# A nanobody on a DUF3107 domain: a walk through the interface

Let me open with the two sequences. Both are numbered straight along the chain, so the nanobody numbers follow no antibody scheme.

Target, a DUF3107 domain-containing protein from Micrococcales: MQVKIGVQRVAREVVVDTELSTDEVTKAVSEALANNSPLVLADSHGQQVMVPAQAIAYVDIAGEPRGRVGFGG

Starting nanobody, our first reference: QVQLAESGGGLVQAGGSLRLSCAASGRTSSIVAMGWFRQAPGKERDFVAGISLFSGTTYYADSVKGRFTITRDNYKNTLYLQMDSLKPEDTAVYYCKGVRLRERRLEPYYVWGQGTLVTVSS

In silico complex, binder last:
Amino acid sequence: MQVKIGVQRVAREVVVDTELSTDEVTKAVSEALANNSPLVLADSHGQQVMVPAQAIAYVDIAGEPRGRVGFGG
Amino acid sequence: QVQLAESGGGLVQAGGSLRLSCAASGRTSSIVAMGWFRQAPGKERDFVAGISLFSGTTYYADSVKGRFTITRDNYKNTLYLQMDSLKPEDTAVYYCKGVRLRERRLEPYYVWGQGTLVTVSS
């Protein structure tokens, strides 16, 4: 599942391909915010992304890709 | 909108106890985390305690562990901070913080109360 993290004062999104479910990502975000601690997500290769709680602008959880909406559009 | 109103601050002697309350009103169903921060004069606002409303897990700054307890009454939409064994270094304005997440994108929106002063005399 692809997760896009907007970081305050950083123009480019951080993109993580995680094995977590939507609910697990939401829980991780909620707990980072409650503890005032970094959001930590691991990608499918075990590399970690850390974003300080106060630096999170948004966490965009991409759903399933929509159909064949593409170049033939 | 969500509004937060703190109460329960005051003057207390060292070793004493206070219980702070934070009443949440408005569209509270979107709150995913709440907590307490404090700010002593001339210092930054520091984390004291937090609770995830998603999991119910509580978190504490090291300086208050074992002395402070955060709880929430879901029915009344009220957050509490029980402060025991108070020390002069706990003197600060205590702020309630609420965090909302937008449904389509997990975008945090922070809400702060007005603050309540706690003074601990030696």
């Amino acid at each position: 599942m692809q997760v896009k993290i907007g970081v305050q004062r950083v123009a480019r999104e951080v993109v993580v391909d995680t094995e977590l479910s939507t609910d697990e990502v939401t829980k991780a975000v909620s707990e980072a915010l409650a503890n005032n601690s970094p959001l930590v997500l691991a990608d499918s290769h075990g590399q970690q992304v850390m974003v300080p709680a106060q630096a999170i602008a948004y966490v965009d959880i991409a759903g399933e890709p929509r159909g064949r909406v593409g170049f033939g559009g | 909108q969500v509004q937060l109103a703190e109460s329960g601050g005051g003057l207390v002697q060292a070793g004493g106890s206070l219980r702070l309350s934070c009443a949440a009103s408005g569209r509270t169903s979107s709150i995913v985390a709440m907590g307490w921060f404090r700010q002593a004069p001339g210092k930054e606002r520091d984390f004291v305690a937090g609770i995830s409303l998603f999991s119910g897990t509580t978190y504490y700054a090291d300086s208050v562990k074992g002395r402070f307890t955060i709880t929430r009454d879901n029915y009344k939409n009220t957050l509490y901070l029980q402060m025991d064994s108070l020390k002069p270094e706990d003197t600060a304005v205590y702020y309630c913080k609420g965090v909302r997440l937008r449904e389509r994108r997990l975008e945090p929106y922070y809400v702060w109360g007005q603050g309540t002063l706690v003074t601990v005399s030696s």

## The site

The binder sat on a helical stretch of the target, from Thr26 to Asn35, and on a strand from Ala57 to Ile61. The site mixed greasy residues (Val29, Leu33, Ala34, Ile56, Val59, Ile61) with charged ones (Lys27, Glu31, Asp60). CDR1 and CDR2 faced the helix, while CDR3 reached both helix and strand.

All of this, structures and binding effects alike, was computed rather than measured, and it could be wrong. Each variant was compared with the best design so far, so try a guess before each outcome.

## CDR3 along the strand, CDR1 and CDR2 on the helix

The first variant was I51V/E107D. In the reference, the binder's Ile51 in CDR2 only grazed the target's Ala34, while Glu107 in CDR3 packed against Tyr58. The model made this variant less likely to bind, and it settled on no clear placement. Both side chains had lost one carbon, so a looser fit may be the reason, though the two effects can't be separated. The reference stayed.

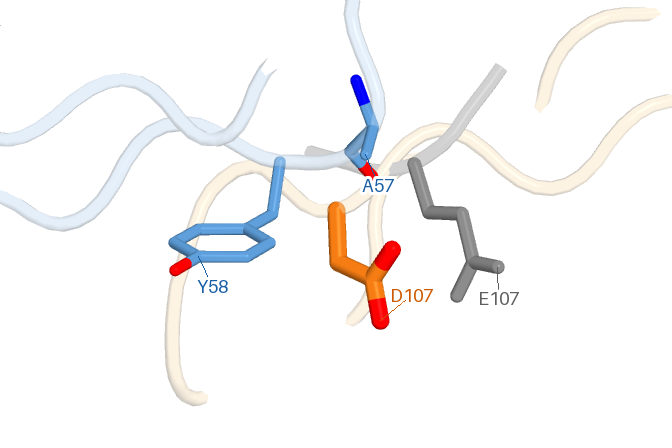
E107D beside the target's Ala57 and Tyr58, with the old side chain gray, the new one orange and the target's residues blue. Each close-up shows one of several predicted models, with close polar atoms joined by dashes; the discussion ignores those that don't recur across predictions.

Next came G50A/R105Q. Gly50 in CDR2 lay lightly against Ala34. Arg105 in CDR3 packed on Tyr58 and Asp60 and formed a salt bridge with Asp60. Predicted affinity was much lower, and the pose was lost. Glutamine has no charge to offer Asp60, which probably mattered, but the extra methyl group at position 50 could have contributed. The reference was unchanged.

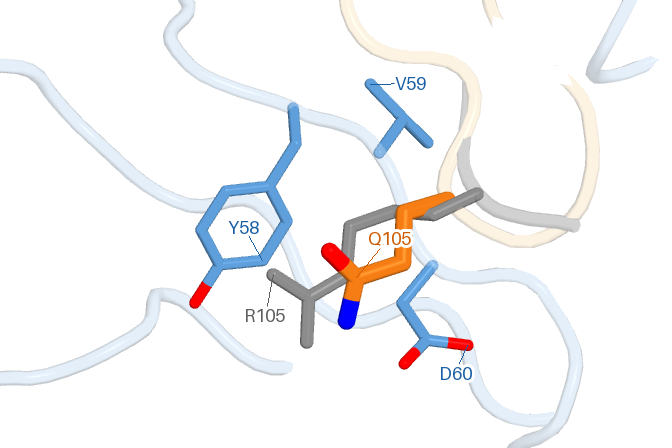
R105Q beside the target's Tyr58, Val59 and Asp60.

V32F/A33L enlarged two neighbours in CDR1. Val32 had packed on the target's Ser30, and Ala33 on its Ala34. The variant was predicted to diminish binding strongly, with no dependable pose to inspect. Crowding against the helix is a reasonable inference, since both new side chains were much bigger. We kept the same reference.

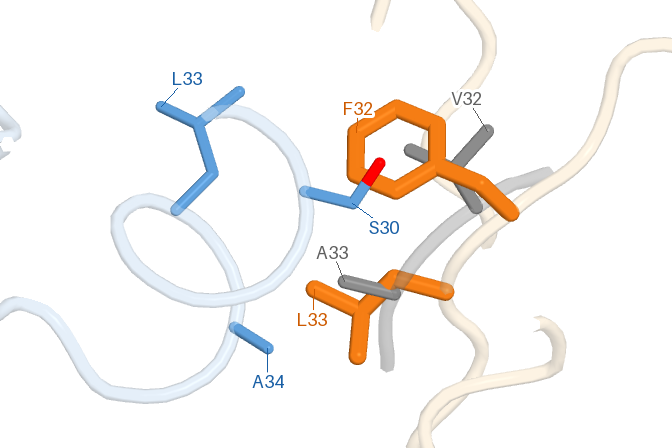
A33L and V32F beside the target's Ser30, Leu33 and Ala34.

Then four substitutions together: S52N/Y59K/R105L/L106S. Ser52 brushed Ser30, Glu31 and Ala34, and Tyr59 packed on Ala34 and Asn35. Arg105 held its salt bridge to Asp60. Leu106 packed on Thr26, Val59 and Ile61, and its backbone hydrogen-bonded to the backbone of Val59. By the model, this variant was far less likely to bind, and no reliable contacts came out. Serine at 106 put a small polar group among greasy neighbours, one plausible cause among four changes. The starting design was still the reference.

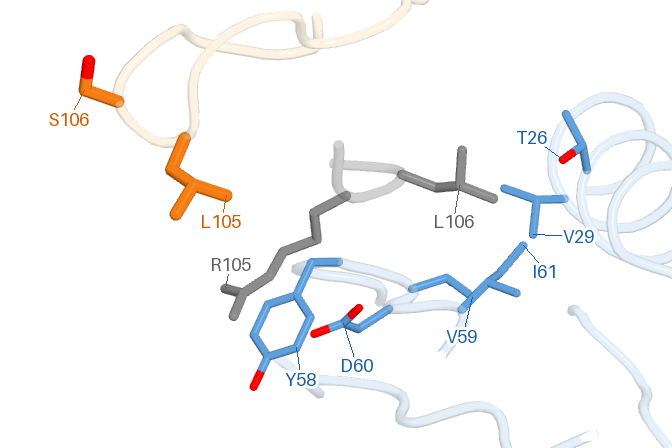
L106S and R105L, laid onto the earlier design's pose, beside the target's Thr26, Val29, Tyr58, Val59, Asp60 and Ile61.

## Around Glu31 and Leu33

T57N/V99I touched one residue in CDR2 and one in CDR3. Thr57 just reached the target's Glu31, and Val99 packed on Leu33. Predicted affinity was higher. Asn57 now hydrogen-bonded to Glu31, and Ile99 still packed on Leu33. A polar partner for Glu31 and a slightly larger greasy side chain for Leu33 may both have helped; the pair leaves their shares open. This variant became the new reference.

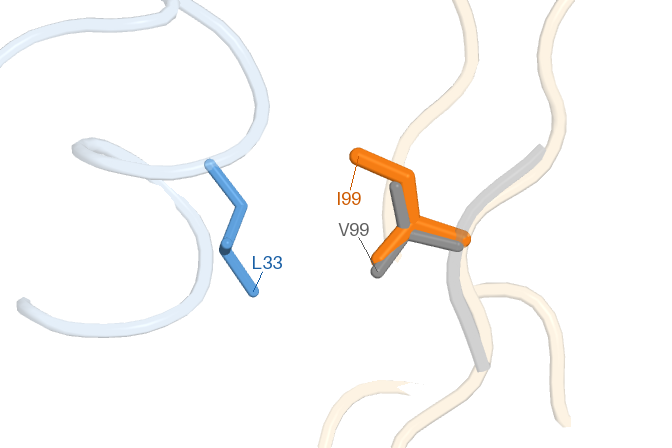
V99I beside the target's Leu33.

On that background came S55R/I99V. Ser55 in CDR2 hydrogen-bonded to Glu31, and Ile99 packed on Leu33. The variant was predicted to diminish binding. Arg55 made only slight contact with Lys27 and Glu31, while Val99 kept its place on Leu33. Arginine can attract Glu31, but it also repels Lys27, which may have cancelled the benefit. The reference, with Asn57 and Ile99, held.

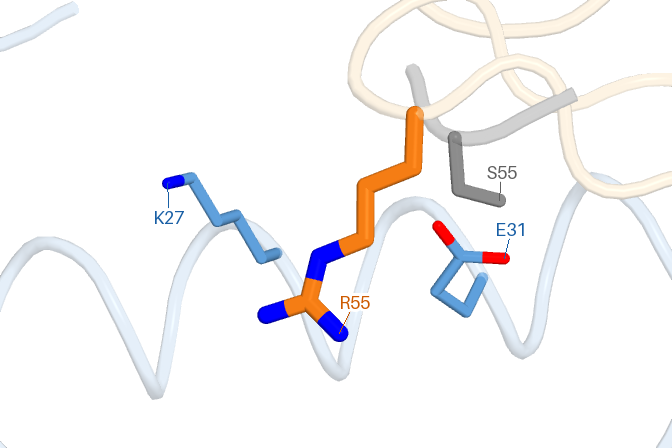
S55R beside the target's Lys27 and Glu31.

G50V/L106V followed. Gly50 again lay lightly on Ala34, and Leu106 packed on Thr26, Val59 and Ile61, with its backbone bonded to that of Val59. The model made this variant far less likely to bind and gave no trustworthy pose. Valine is bulkier than glycine and smaller than leucine, so crowding at one position and a gap at the other are both possible. Nothing was carried forward.

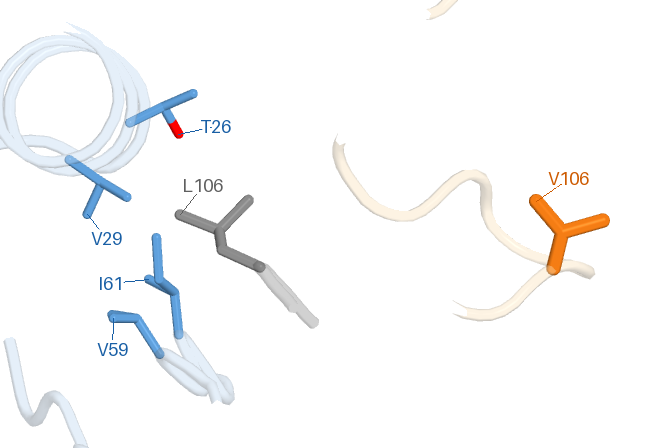
L106V, laid onto the earlier design's pose, beside the target's Thr26, Val29, Val59 and Ile61.

In S52A/R102G, Ser52 had been hydrogen-bonded to Glu31, whereas Arg102 in CDR3 had no steady contact with the target. The outcome was a predicted boost to binding. Ala52 packed on Glu31 without the hydrogen bond, and Gly102 still touched nothing steadily. Losing a hydrogen bond doesn't explain a gain, and the contacts offer no better answer. Both substitutions were carried into the new reference.

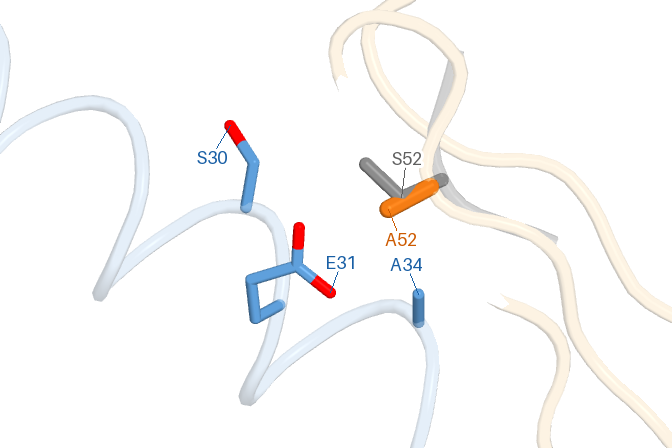
S52A beside the target's Ser30, Glu31 and Ala34.

## Tyr59 and the quieter loop positions

T58I/Y109L changed two residues, one in CDR2 and one in CDR3, that had no steady contact with the target. Predicted affinity was essentially unchanged. Neither new side chain made a steady contact, though Leu106 now packed on the target's Ile61. With no direct contacts at stake, little change is unsurprising. The reference kept Thr58 and Tyr109.

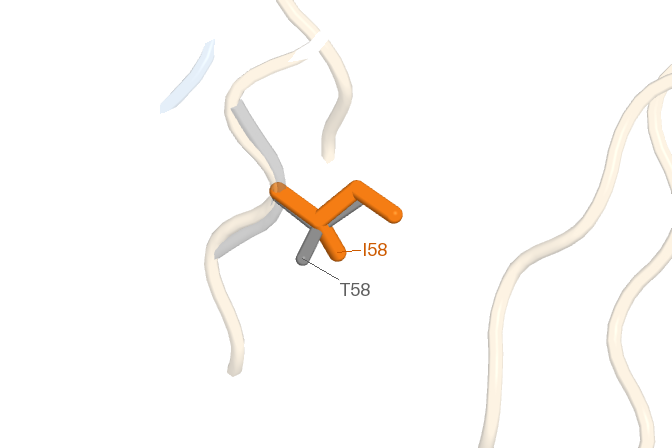
T58I, with no target residue close enough to be drawn.

With Y59S/R104K, the old Tyr59 had hydrogen-bonded to Glu31 and packed on Ala34 and Asn35, while Arg104 had no steady contact. By the model, the variant was less likely to bind. Ser59 packed only on Asn35, and Lys104 still touched nothing steadily. The loss of the large aromatic ring is the likely reason. The reference stood.

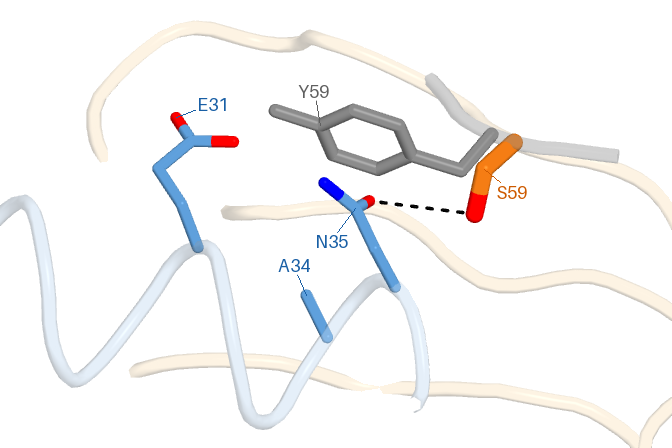
Y59S beside the target's Glu31, Ala34 and Asn35.

A52S/L53G/N57T/G102R returned three positions to their starting residues and added a glycine at 53. Ala52 had packed on Glu31, and Asn57 was only grazing it in this comparison; Leu53 and Gly102 had no steady contact. Predicted affinity was lower. Ser52 regained its hydrogen bond to Glu31, Thr57 grazed the same residue, and Gly53 came near the target's Gly70 and Phe71. Arg102 stayed out of contact. These contacts don't account for the loss, and the reference was kept.

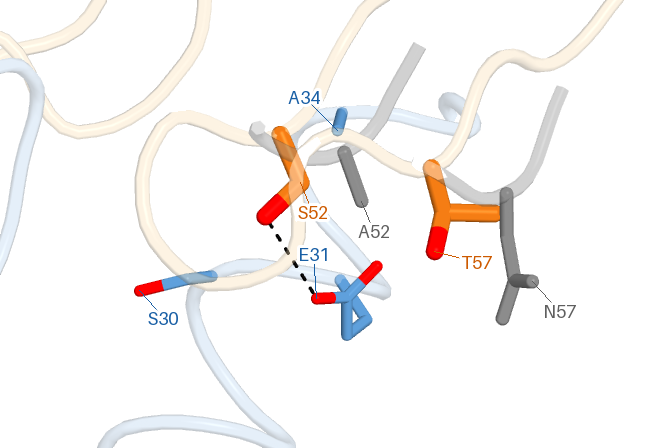
A52S and N57T beside the target's Ser30, Glu31 and Ala34.

I31L/F54S/T58I/Y109L brought back the pair at 58 and 109 with two additions. Phe54 in CDR2 had skimmed Lys27; Ile31 in CDR1, Thr58 and Tyr109 had no steady contact. This variant was predicted to boost binding. None of the four new side chains held a steady contact, so the interface doesn't say why. The pair alone had changed little, which hints that Leu31, Ser54 or the combination mattered. All four substitutions entered the new reference.

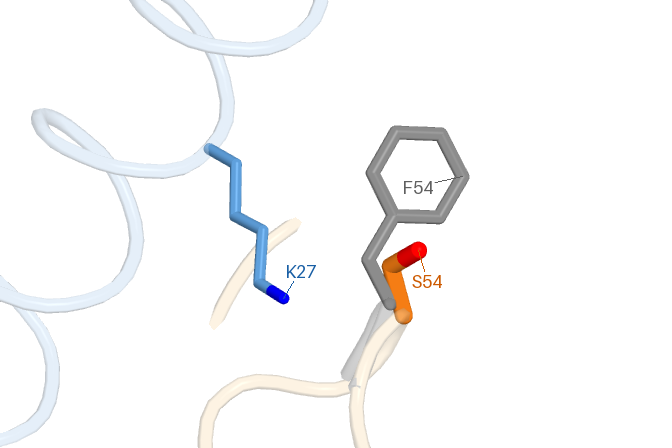
F54S beside the target's Lys27.

## The greasy patch and Asp60

Y59S/I99V/E107I/P108R spanned CDR2 and CDR3. Tyr59 had bonded to Glu31 and packed on Ala34 and Asn35, Ile99 had packed on Leu33, Glu107 on Tyr58, and Pro108 on Leu33 and Ile56. Predicted affinity fell sharply, and no settled pose remained. Arginine at 108 would bring a charge to greasy Leu33 and Ile56, a likely contributor, although four changes came together. The reference was retained.

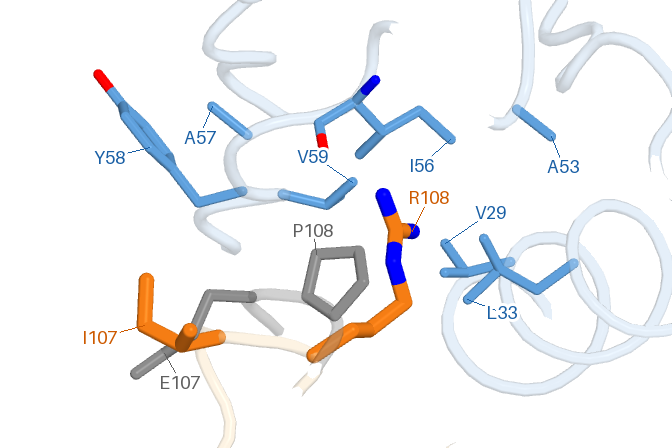
P108R and E107I, laid onto the earlier design's pose, beside the target's Val29, Leu33, Ala53, Ile56, Ala57, Tyr58 and Val59.

G50H/R105N came next. Gly50 grazed Ala34, and Arg105 packed on Tyr58 and Asp60. The model rated this variant far less likely to bind, again without a clear pose. Asparagine is shorter than arginine and uncharged, so Asp60 probably lost a good partner; histidine's bulk at 50 may also have hurt. The reference didn't move.

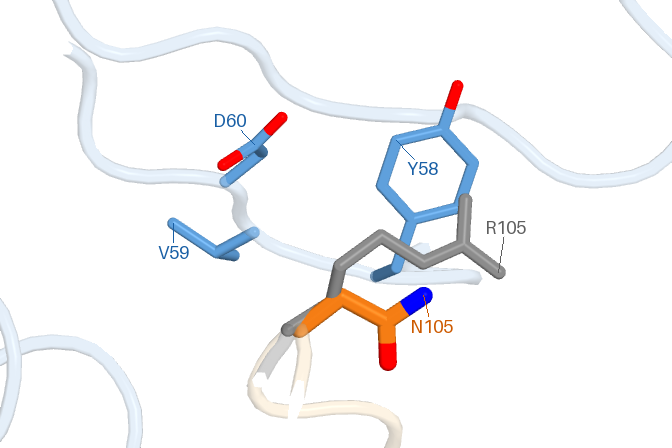
R105N beside the target's Tyr58, Val59 and Asp60.

In V32A/S55V, Val32 had packed on Ser30, and Ser55 had hydrogen-bonded to Glu31. The variant was predicted to diminish binding. Ala32 hardly met Ser30, and Val55 packed on Lys27 instead. Leu106 gained contact with Val29, but Asn57 no longer packed on Glu31 and Tyr59 lost its hydrogen bond there. Valine's side chain can't hydrogen-bond, so weaker contact with Glu31 is the likely cause. The reference remained.

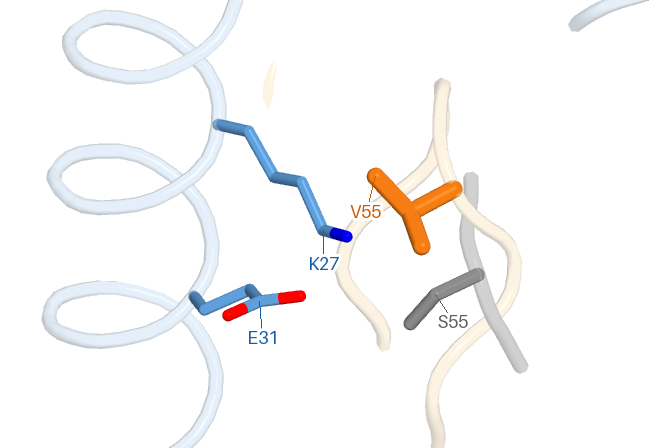
S55V beside the target's Lys27 and Glu31.

S55G/Y59F/I99Q/L106Y changed four contact residues. Ser55 and Tyr59 had both hydrogen-bonded to Glu31, with Tyr59 also packing on Ala34 and Asn35. Ile99 had packed on Leu33, and Leu106 on Thr26, Val59 and Ile61, with its backbone bond to Val59. Predicted affinity was far lower, and the modelled pose was unreliable. Polar glutamine would suit Leu33 poorly, one possible reason among several. The reference was untouched.

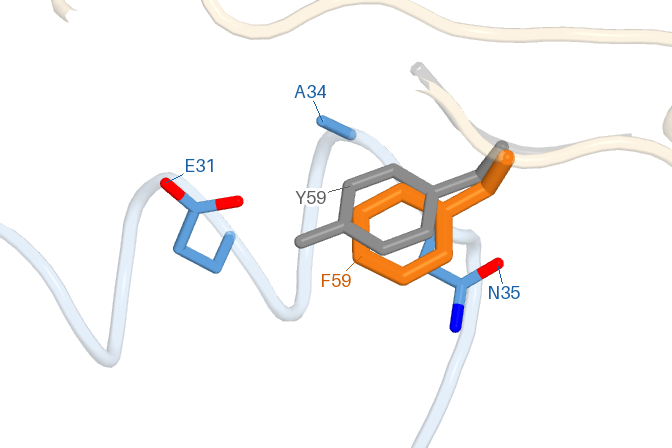
Y59F, laid onto the earlier design's pose, beside the target's Glu31, Ala34 and Asn35.

## Across all three loops

A33S/N57I/I99L/P108R drew on every CDR. Ala33 had packed on Ala34, Asn57 had packed on and hydrogen-bonded to Glu31, Ile99 had packed on Leu33, and Pro108 on Leu33 and Ile56. The variant was predicted to diminish binding severely, and its placement was uncertain. Isoleucine's side chain can't replace asparagine's hydrogen bond to Glu31, which may be part of the story. We went on with the same reference.

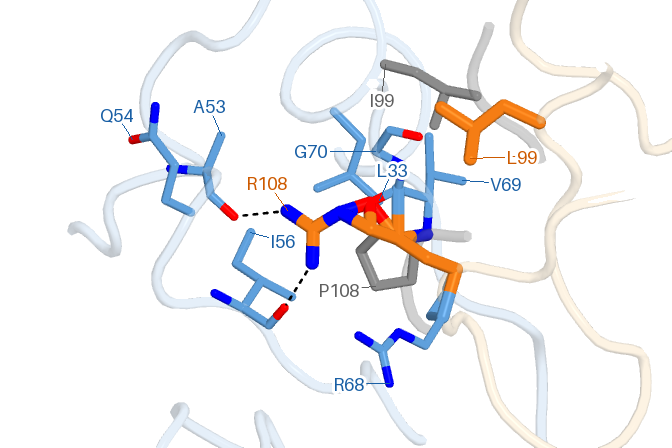
P108R and I99L beside the target's Leu33, Ala53, Gln54, Ile56, Arg68, Val69 and Gly70.

With A33S/S55T/P108R/L109Y, Ala33 had packed on Ala34, Ser55 had bonded to Glu31, and Pro108 had packed on Leu33 and Ile56; Leu109 had no steady contact. By the model, binding was far less likely, and no firm pose emerged. Charged Arg108 against greasy neighbours is again a fair suspicion, not an isolated cause. The reference stayed in place.

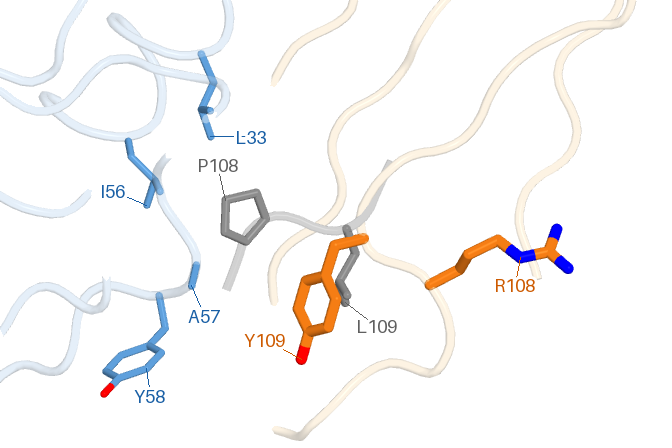
P108R and L109Y, laid onto the earlier design's pose, beside the target's Leu33, Ile56, Ala57 and Tyr58.

V32I/S55T/N57D/E107V also mixed the loops. Val32 had packed on Ser30, Ser55 and Asn57 had hydrogen-bonded to Glu31, and Glu107 had packed on Tyr58. Predicted affinity was lower. Ile32 still packed on Ser30, but Thr55 only skimmed Lys27, and Val107 only skimmed Ala57 and Tyr58. Leu106 gained Val29, while Tyr59 lost its bond to Glu31. Asp57 put a negative charge close to negative Glu31, so repulsion is the likeliest reason. The reference was not replaced.

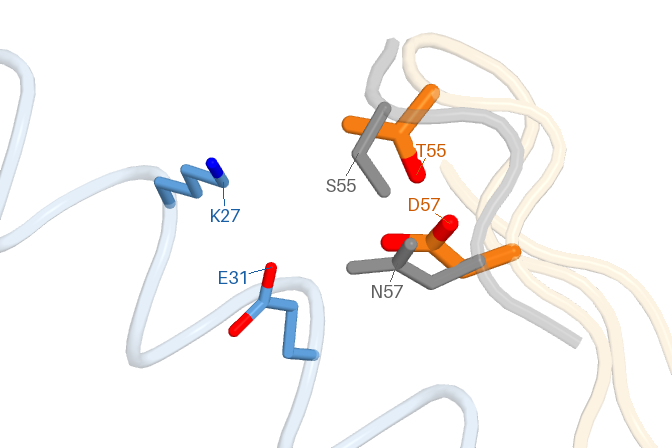
N57D and S55T beside the target's Lys27 and Glu31.

## What this target wants from a binder

The best design overall was the I31L/F54S/T58I/Y109L variant, which also carried T57N, V99I, S52A and R102G. Its predicted affinity was far higher than the starting design's.

Final nanobody: QVQLAESGGGLVQAGGSLRLSCAASGRTSSLVAMGWFRQAPGKERDFVAGIALSSGNIYYADSVKGRFTITRDNYKNTLYLQMDSLKPEDTAVYYCKGIRLGERRLEPLYVWGQGTLVTVSS

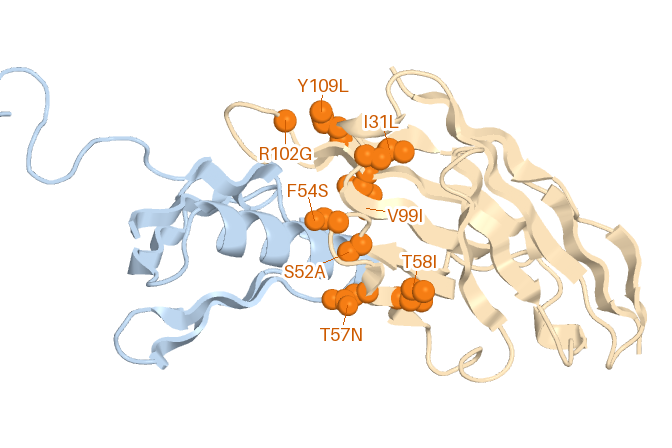
The whole final complex, target pale blue and binder pale orange, with side chains that differ from the start as orange spheres.

Substitutions always came in groups, so these lessons are what the predictions favor, not proof for any single position.

Glu31 favored uncharged polar partners: Ser55, Asn57 and Tyr59 all hydrogen-bonded to it in the final model. Arginine, valine, glycine and threonine at 55 all sat in weaker variants, as did threonine, isoleucine and aspartate at 57. An acid there is the clearest thing to avoid. Not every hydrogen bond paid, though, since Ala52 came in with a gain. Tyr59 also covered Ala34 and Asn35, and lysine, serine and phenylalanine there all came with losses.

The greasy patch favored fitted, uncharged side chains. Leu106 served Thr26, Val59 and Ile61, and serine, valine and tyrosine there each came with a large loss. Ile99 suited Leu33, with valine, leucine and glutamine appearing in weaker variants. Pro108 covered Leu33 and Ile56, where arginine is best avoided.

Asp60 favored the positive charge of Arg105; glutamine, leucine and asparagine all accompanied large losses. Beside it, Glu107 on Tyr58 was best left alone.

Close to the helix, small was safer. Gly50 and Ala33 tolerated no tested replacement, and Val32 did best unchanged. The freedom lay at positions with little or no steady contact, such as 31, 54, 58, 102 and 109, where changes came with gains that the contacts cannot explain.